# Single edits to a minibinder against a Bacteroidota ester cyclase

A tryptophan on a short, largely hydrophobic helix marks the binding site on the target, an ester cyclase from Bacteroidota. On one side of this helix lie strands bearing aromatic and charged residues, and on the other a loop with a second tryptophan. The starting design, a minibinder of 91 residues, covered this surface mainly with its second and fourth helices.

Target sequence: MITDQTTDGLAKALTQQEIDTLKTFYGLFSKRDYSVIEQILAPDWQDIPLGPDQQDGPAGYKVLVQGFTEAFPDVIVNVHEIFGTHERAGVRAEMVFTHGNEFMGIPPTNQKLTIAIHEFHHLKNGRLEKTWHLEDWLTMLLQTGAWPAKSN

Starting binder sequence: MDKLLKYLYKPIDDQEDPFLQILLRQQLQRIVEVFENYPASKFAGIDIDSPKFEKFLKFVARQFASFNPDIDEDELVELFKELIKKKQEEN

This is the structural model for those sequences.
């Protein structure tokens, strides 16, 4: 007997636990409750690609978020869409902060920056295992208008 | 823009994961919107030949390459430089 073979979204939908994990992951930038990191990230979680100085795994994510929030105290991440199926999720979001400190080699402009984020996650047992991330750094560069002028 | 789109269409279209493909298309569409909608003056101060700017573009290109081994970071960097240079020539 087949109890539930529907494709209406419930059998293949993200679970509420998975949705909550994703919201908590992005919410760390504003809520800063780092005690939840081991509940939402697998011990071998991979951030793909790693930044040049980023430590692998959950410890690296904690340091990344701490550093970002210390540099940009008003940072938030607005999650606009979460979509996918059980254990596989896409996220469309944006990061918003005041450019009050040096960021990616750009001196502070005191402008509010908005950076589009598109990420794809694998989850297992309600925790993130892998995250592929795309941030729109080119738009960020252009928002600032502050890249050093050409030398003559 | 035409060269960038032609370079990225096939690797994105060949992506077997439909959710990842959607995300890549959305990011590409945002890049197109930036280059088409931002005024040329926003590009004027960029020193496209500086090693610092090249490092910046390599990081951007690496994010796309992490999804598809057929994307060459250096080729994508050169395509971005061509687009920026074209916008600078509109000033």
């Amino acid at each position: 007997m087949i109890t539930d073979q529907t494709t209406d979204g419930l059998a293949k939908a993200l679970t509420q636990q998975e949705i909550d994990t994703l919201k908590t992951f992005y919410g760390l930038f504003s809520k800063r409750d780092y005690s939840v990191i081991e509940q939402i990230l697998a011990p071998d979680w991979q951030d793909i690609p790693l930044g040049p100085d980023q430590q692998d795994g959950p410890a690296g994510y904690k340091v990344l978020v701490q550093g970002f929030t210390e540099a940009f105290p008003d940072v938030i991440v607005n999650v606009h869409e979460i979509f996918g199926t059980h254990e596989r999720a896409g996220v469309r979001a944006e990061m918003v902060f005041t450019h009050g400190n040096e960021f990616m080699g750009i001196p502070p402009t005191n402008q509010k920056l908005t950076i589009a984020i598109h990420e794809f996650h694998h989850l297992k047992n309600g925790r993130l295992e892998k995250t592929w991330h795309l941030e729109d750094w080119l738009t960020m560069l252009l928002q600032t208008g502050a890249w050093p002028a050409k030398s003559n | 823009m035409d060269k960038l789109l032609k370079y990225l269409y096939k690797p994105i279209d060949d992506q077997e994961d439909p959710f990842l493909q959607i995300l890549l298309r959305q990011q590409l569409q945002r890049i197109v919107e930036v280059f088409e909608n931002y005024p040329a003056s926003k590009f004027a101060g960029i020193d496209i030949d500086s090693p610092k700017f090249e490092k910046f573009l390599k990081f951007v290109a690496r994010q796309f390459a992490s999804f598809n081994p057929d994307i060459d970071e250096d080729e994508l960097v050169e395509l971005f430089k061509e687009l920026i240079k074209k916008k600078q020539e509109e000033n």

All structures and effects were computed by comparing predicted interfaces, and none was measured. Each variant was compared with the reference, meaning the best design up to that point.

## 1. Gln63Tyr

Gln63, in the binder's fourth helix, lay against target Pro49 and Leu134 and hydrogen-bonded to Glu135 and the backbone of His133. Gln63Tyr was expected to lower affinity for the target sharply. No reliable binding arrangement emerged, so new contacts could not be assigned. A large, rigid ring may not fit where the amide had bonded, and the starting design remained the reference.

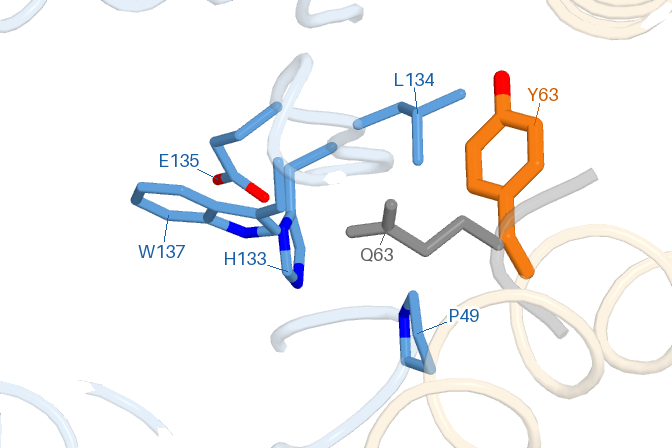
Gln63Tyr near target Pro49, His133, Leu134 and Glu135, with the old side chain in gray, the new one in orange and target residues in blue. Here and below, any dashes link polar atoms that lie close in one sampled model; a bond that most other predictions lack is treated as absent in the text.

## 2. Gln63Lys

This edit replaced the same neutral amide, beside target His133 and Glu135, with a longer, positive side chain. With Gln63Lys, the predicted hold of the binder on the target loosened. Lysine kept the packing, hydrogen-bonded to His133 and formed a salt bridge with Glu135, so the contacts alone did not explain the loss. Stripping water from its charge may have cost more than the pairing returned. The edit was dropped.

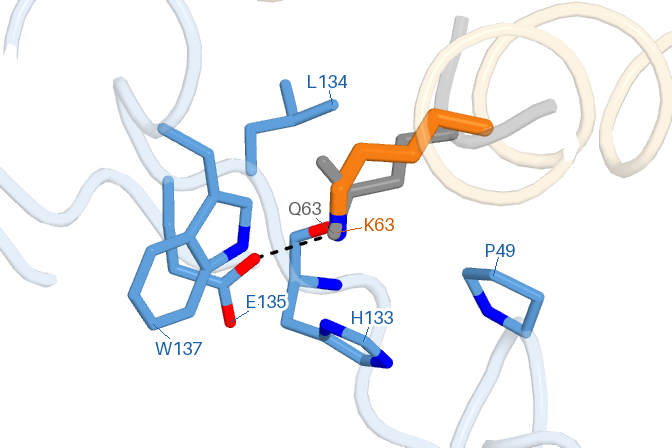
Gln63Lys beside target His133, Leu134 and Glu135.

## 3. Phe67Leu

Phe67, farther along the binder's fourth helix, rested on target Trp132 and Leu134. The Phe67Leu variant's modelled grip was no tighter or looser than before. Leucine reached both partners, although binder Leu24 lost touch with Leu134. A nonpolar side chain apparently sufficed here without being aromatic. The reference kept phenylalanine.

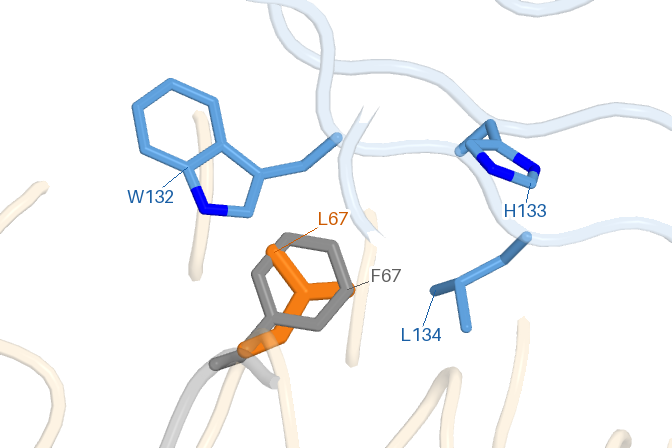
Phe67Leu next to target Trp132 and Leu134.

## 4. Phe56Val

Phe56, also in the fourth helix, sat among target Met104, Trp137, Leu138, Leu141 and Trp147. Phe56Val was expected to leave affinity essentially intact. The smaller valine reached only Met104 and Leu141, and binder Leu24 again left Leu134. The contacts did not explain why so much lost packing cost so little, though neighboring binder residues may have covered the patch well enough. The edit was not retained.

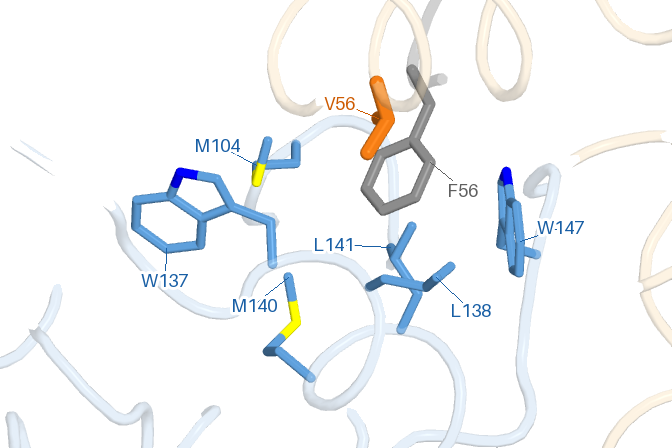
Phe56Val among target Met104, Trp137, Leu138, Leu141 and Trp147.

## 5. Asp47Glu

Asp47, in a binder loop, lay against target Lys150. With Asp47Glu, the computed hold on the target was about the same. Glutamate hydrogen-bonded to the Lys150 backbone, and binder Gln27 gained a bond to the backbone of Glu135. Bonds between loops at the edge of an interface compete with water, which may explain the lack of benefit. Asp47 stayed.

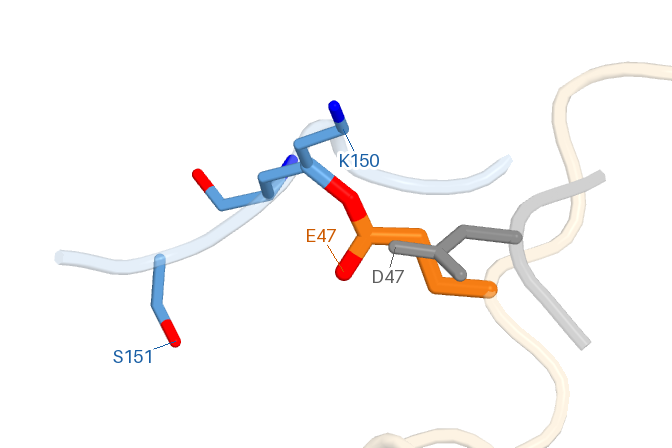
Asp47Glu near target Lys150 and Ser151.

## 6. Gln63Asp

Here the binder glutamine that bonded to target His133 and Glu135 became a shorter, negative residue. The Gln63Asp variant's predicted grip was comparable to that of the reference. Aspartate packed on Leu134 and bonded to the Glu135 backbone, but it lost Pro49 and His133 and brought a like charge close to Glu135.

Elsewhere, binder Gln27 bonded to the Glu135 backbone, binder Arg30 bonded to His118, and binder Phe59 shifted from Trp137 to Pro52. These adjustments, together with aspartate's own backbone bond, may have offset the repulsion. The reference was unchanged.

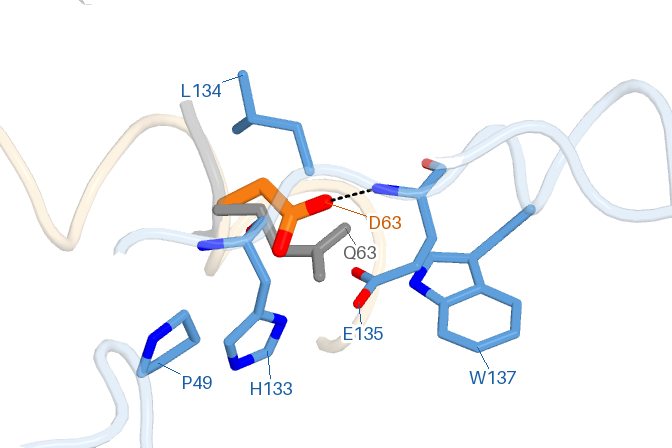
Gln63Asp facing target Leu134 and Glu135.

## 7. Val34Thr

Val34, in the binder's second helix, packed against target Thr139. Val34Thr was expected to raise affinity for the target. Threonine hydrogen-bonded to Thr139 and touched Leu142, while binder Tyr38 gained contact with Thr139. Threonine has nearly the shape of valine, with a hydroxyl replacing one methyl, so it probably gave the target's hydroxyl a partner without disturbing the fit. This variant became the reference.

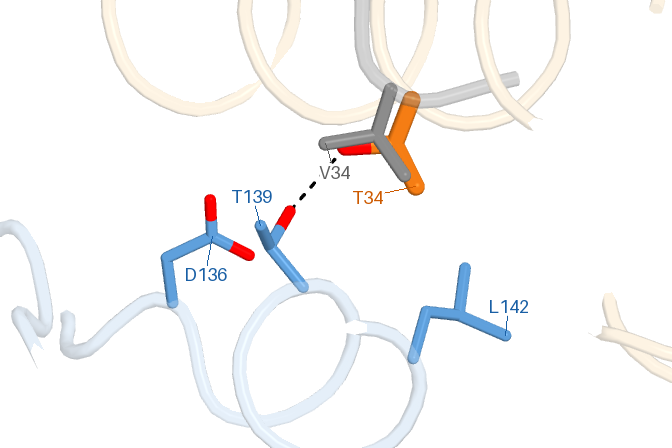
Val34Thr beside target Thr139 and Leu142.

## 8. Gln63Ile

In the new reference, binder Gln63 still packed on target Pro49 and Leu134 and bonded to His133 and Glu135. With Gln63Ile, the modelled hold on the target weakened. Isoleucine kept the packing but could form no side-chain hydrogen bonds, and binder Lys52 lost contact with Gly105 and Trp147.

Taken with the earlier edits here, this suggested a preference for a compact polar side chain able to accept a hydrogen bond. Glutamine and aspartate fit that description, whereas tyrosine is bulky, lysine only donates and isoleucine is nonpolar. Gln63 was kept.

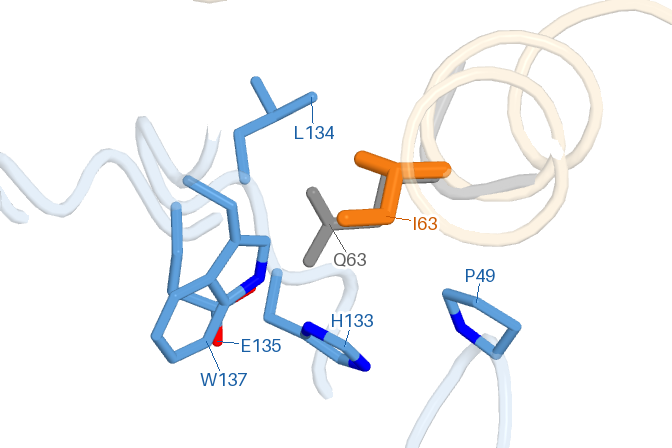
Gln63Ile near target Pro49, His133, Leu134 and Glu135.

## 9. Phe19Tyr

Phe19, early in the binder's second helix, covered target Phe83, Gly84, Thr85 and Phe120. The Phe19Tyr variant's computed grip was neither tighter nor looser. Tyrosine covered the same strand residues, and binder Gln27 picked up a bond to the Glu135 backbone. The added hydroxyl found no bonding partner on the target, so the shared ring probably did the work. The edit was set aside.

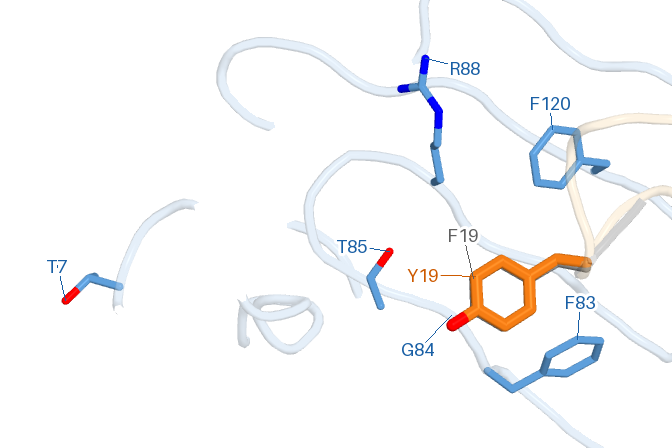
Phe19Tyr over target Phe83, Gly84, Thr85 and Phe120.

## 10. Gln27His

Gln27, midway along the binder's second helix, hydrogen-bonded to target His118 and to the backbone of Leu134, against which it also packed. Gln27His was expected to increase affinity.

Histidine gave up the backbone bond but kept the one to His118, and it packed against His118, Leu134, Glu135 and Asp136. Binder Thr34 also settled against Thr139, while binder Lys52 lost Gly105. The flat ring probably filled this partly polar hollow better than a flexible amide while still offering a hydrogen bond. The variant, carrying Val34Thr + Gln27His, became the reference.

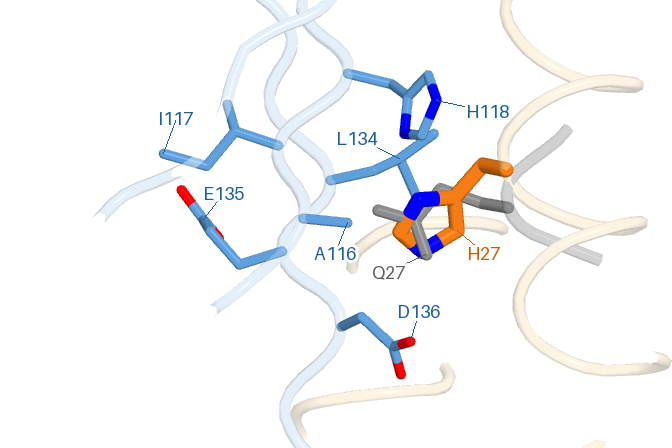
Gln27His among target His118, Leu134, Glu135 and Asp136.

## 11. Asp74Lys

Asp74, in the binder's fifth helix, had no lasting contact with the target. With Asp74Lys, the predicted hold was essentially unchanged. Lysine likewise stayed clear of the target, and the only difference was a lost contact between binder Ile22 and target Phe83. The charge reversal was probably too remote to matter, and it was not carried forward.

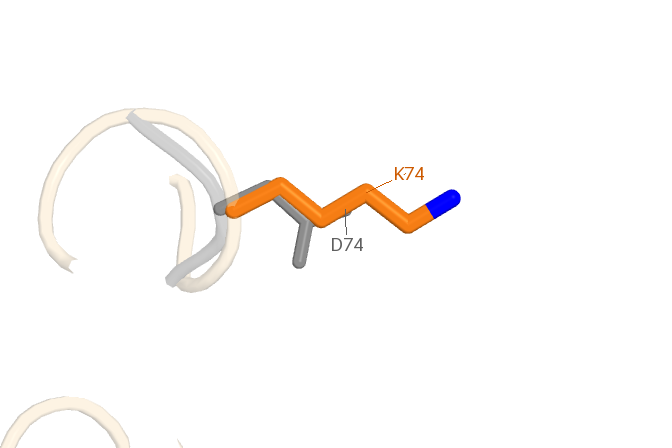
Asp74Lys, with no target residue close enough to be drawn.

## 12. Tyr38Trp

Tyr38, in the loop after the binder's second helix, lay against target Thr139 and Leu142. The Tyr38Trp variant's modelled grip was looser than before. Tryptophan kept Leu142 but exchanged Thr139 for Gln143, and binder Ile46 came into contact with Trp147. The larger ring probably could not sit beside Thr139 as tyrosine had, and the new contacts did not appear to compensate. The reference retained Tyr38.

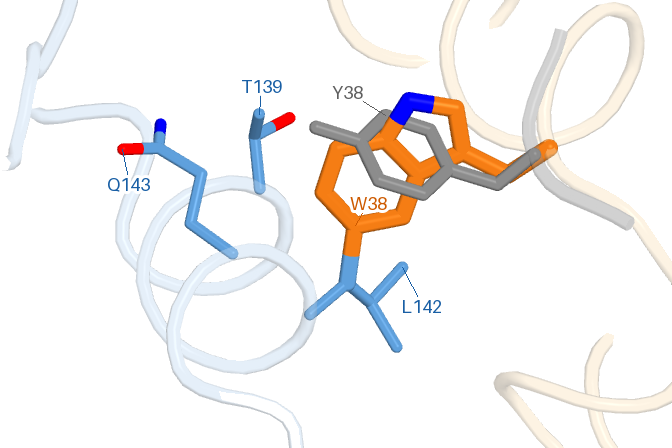
Tyr38Trp alongside target Thr139, Leu142 and Gln143.

## 13. Leu23Ser

Leu23, in the binder's second helix, packed on the target's strands at Phe83, Gly90, His118, Glu119 and Phe120. Leu23Ser was expected to leave affinity about where it was. Serine traded that packing for a hydrogen bond to the Glu119 backbone. Binder Gln26 gained contact with Phe83 and Arg92, and binder Arg30 with His118. A smaller residue may have let the helix settle closer, balancing the lost nonpolar surface. The edit was not adopted.

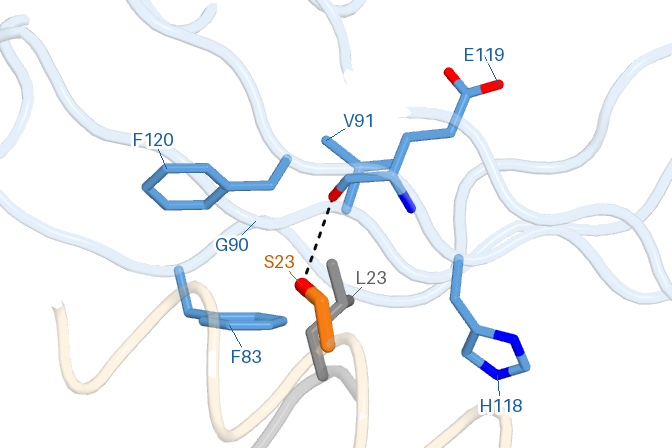
Leu23Ser above target Phe83, His118, Glu119 and Phe120.

## 14. Phe53Tyr

Phe53, in the binder's fourth helix, leaned on target Trp147. With Phe53Tyr, the computed hold on the target stayed much the same. Tyrosine preserved that packing and added a hydrogen bond to the Trp147 backbone. The bond may merely have replaced one with water, leaving little net gain. Phe53 remained in the reference.

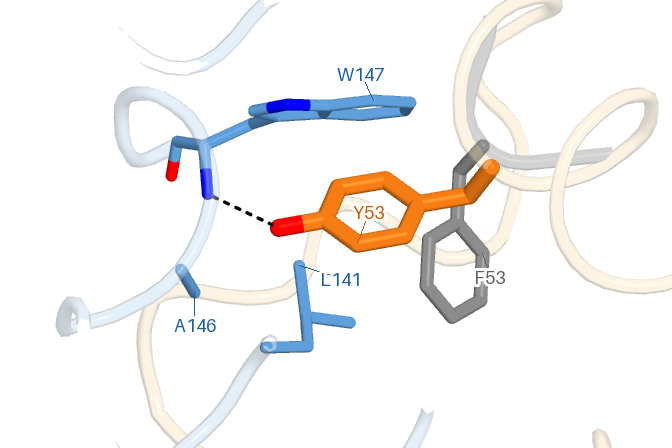
Phe53Tyr near target Leu141, Ala146 and Trp147.

## 15. Leu23Val

This edit shortened the binder leucine lying on target Phe83, Gly90, His118, Glu119 and Phe120 while keeping it nonpolar. The Leu23Val variant's predicted grip was tighter than before. Valine touched all the same residues, and some distance away binder Asp47 formed a backbone-to-backbone hydrogen bond with target Pro148.

The local contacts did not by themselves explain the gain. One inference consistent with the serine variant is that a shorter side chain seats the helix better, and that valine did so without giving up the packing. This variant became the reference.

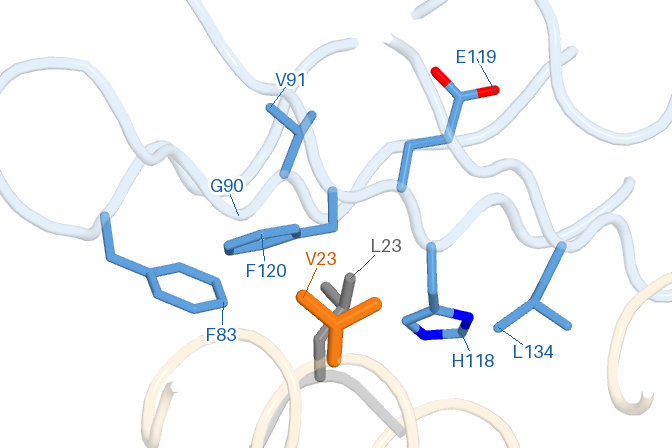
Leu23Val against target Phe83, Gly90, His118, Glu119 and Phe120.

## 16. Lys52Leu

Lys52, in the binder's fourth helix, rested against target Trp147. Lys52Leu was expected to have no appreciable effect on affinity. Leucine made the same contact, and binder Gln26 gained one with target Arg92. The hydrocarbon part of lysine probably already supplied what the tryptophan ring needed. The reference was left as it stood.

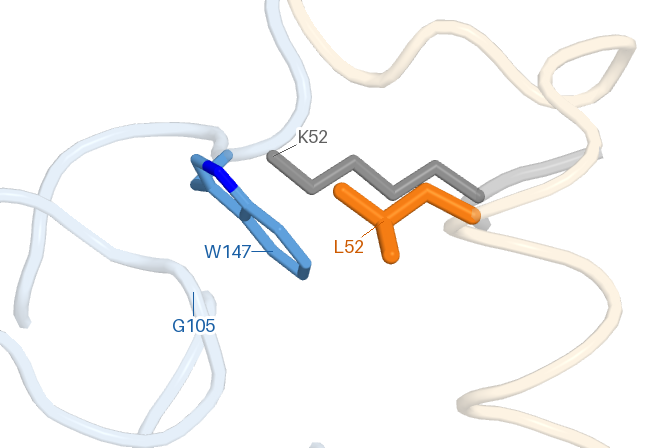
Lys52Leu near target Gly105 and Trp147.

## The resulting design

The best design carried Leu23Val + Gln27His + Val34Thr, all in the second helix. Its interface was modelled with confidence, and it was predicted to bind far better than the starting design.

Final binder sequence: MDKLLKYLYKPIDDQEDPFLQIVLRQHLQRIVETFENYPASKFAGIDIDSPKFEKFLKFVARQFASFNPDIDEDELVELFKELIKKKQEEN

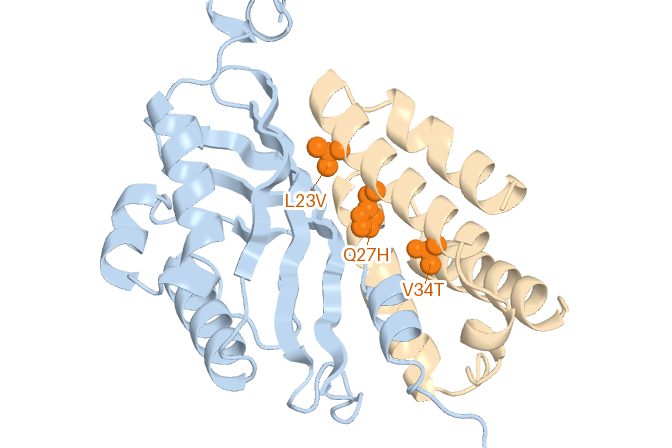
The whole final complex, with the target in pale blue, the binder in pale orange and the side chains that differ from the start as orange spheres.

## What the target wants from a binder

Along the binder's second helix, the predictions favored close fit with well-placed polar groups. That meant a small nonpolar residue at position 23 over target Phe83 and Phe120, a histidine at 27 bonding to His118, and a threonine at 34 pairing with Thr139. Either phenylalanine or tyrosine served at 19. Binder Arg30 formed a salt bridge with target Asp136, although it was never varied.

The fourth helix supplied a nonpolar face, with Phe53, Phe56, Phe59 and Val60 covering the patch around target Trp137, Leu141 and Trp147, and Phe67 covering Trp132 and Leu134. Smaller nonpolar residues were tolerated at 56 and 67. Position 63, beside target Glu135, was more selective and suited a compact hydrogen-bond acceptor such as glutamine or aspartate.

The predictions argued against tyrosine above all at 63, against lysine or isoleucine there, and against tryptophan at 38, where tyrosine lay against target Thr139 and Leu142. They gave no reason to add hydrogen bonds to the target loop around Trp147 and Lys150 through side chains at 47 or 53, or to reverse the charge at the distant position 74.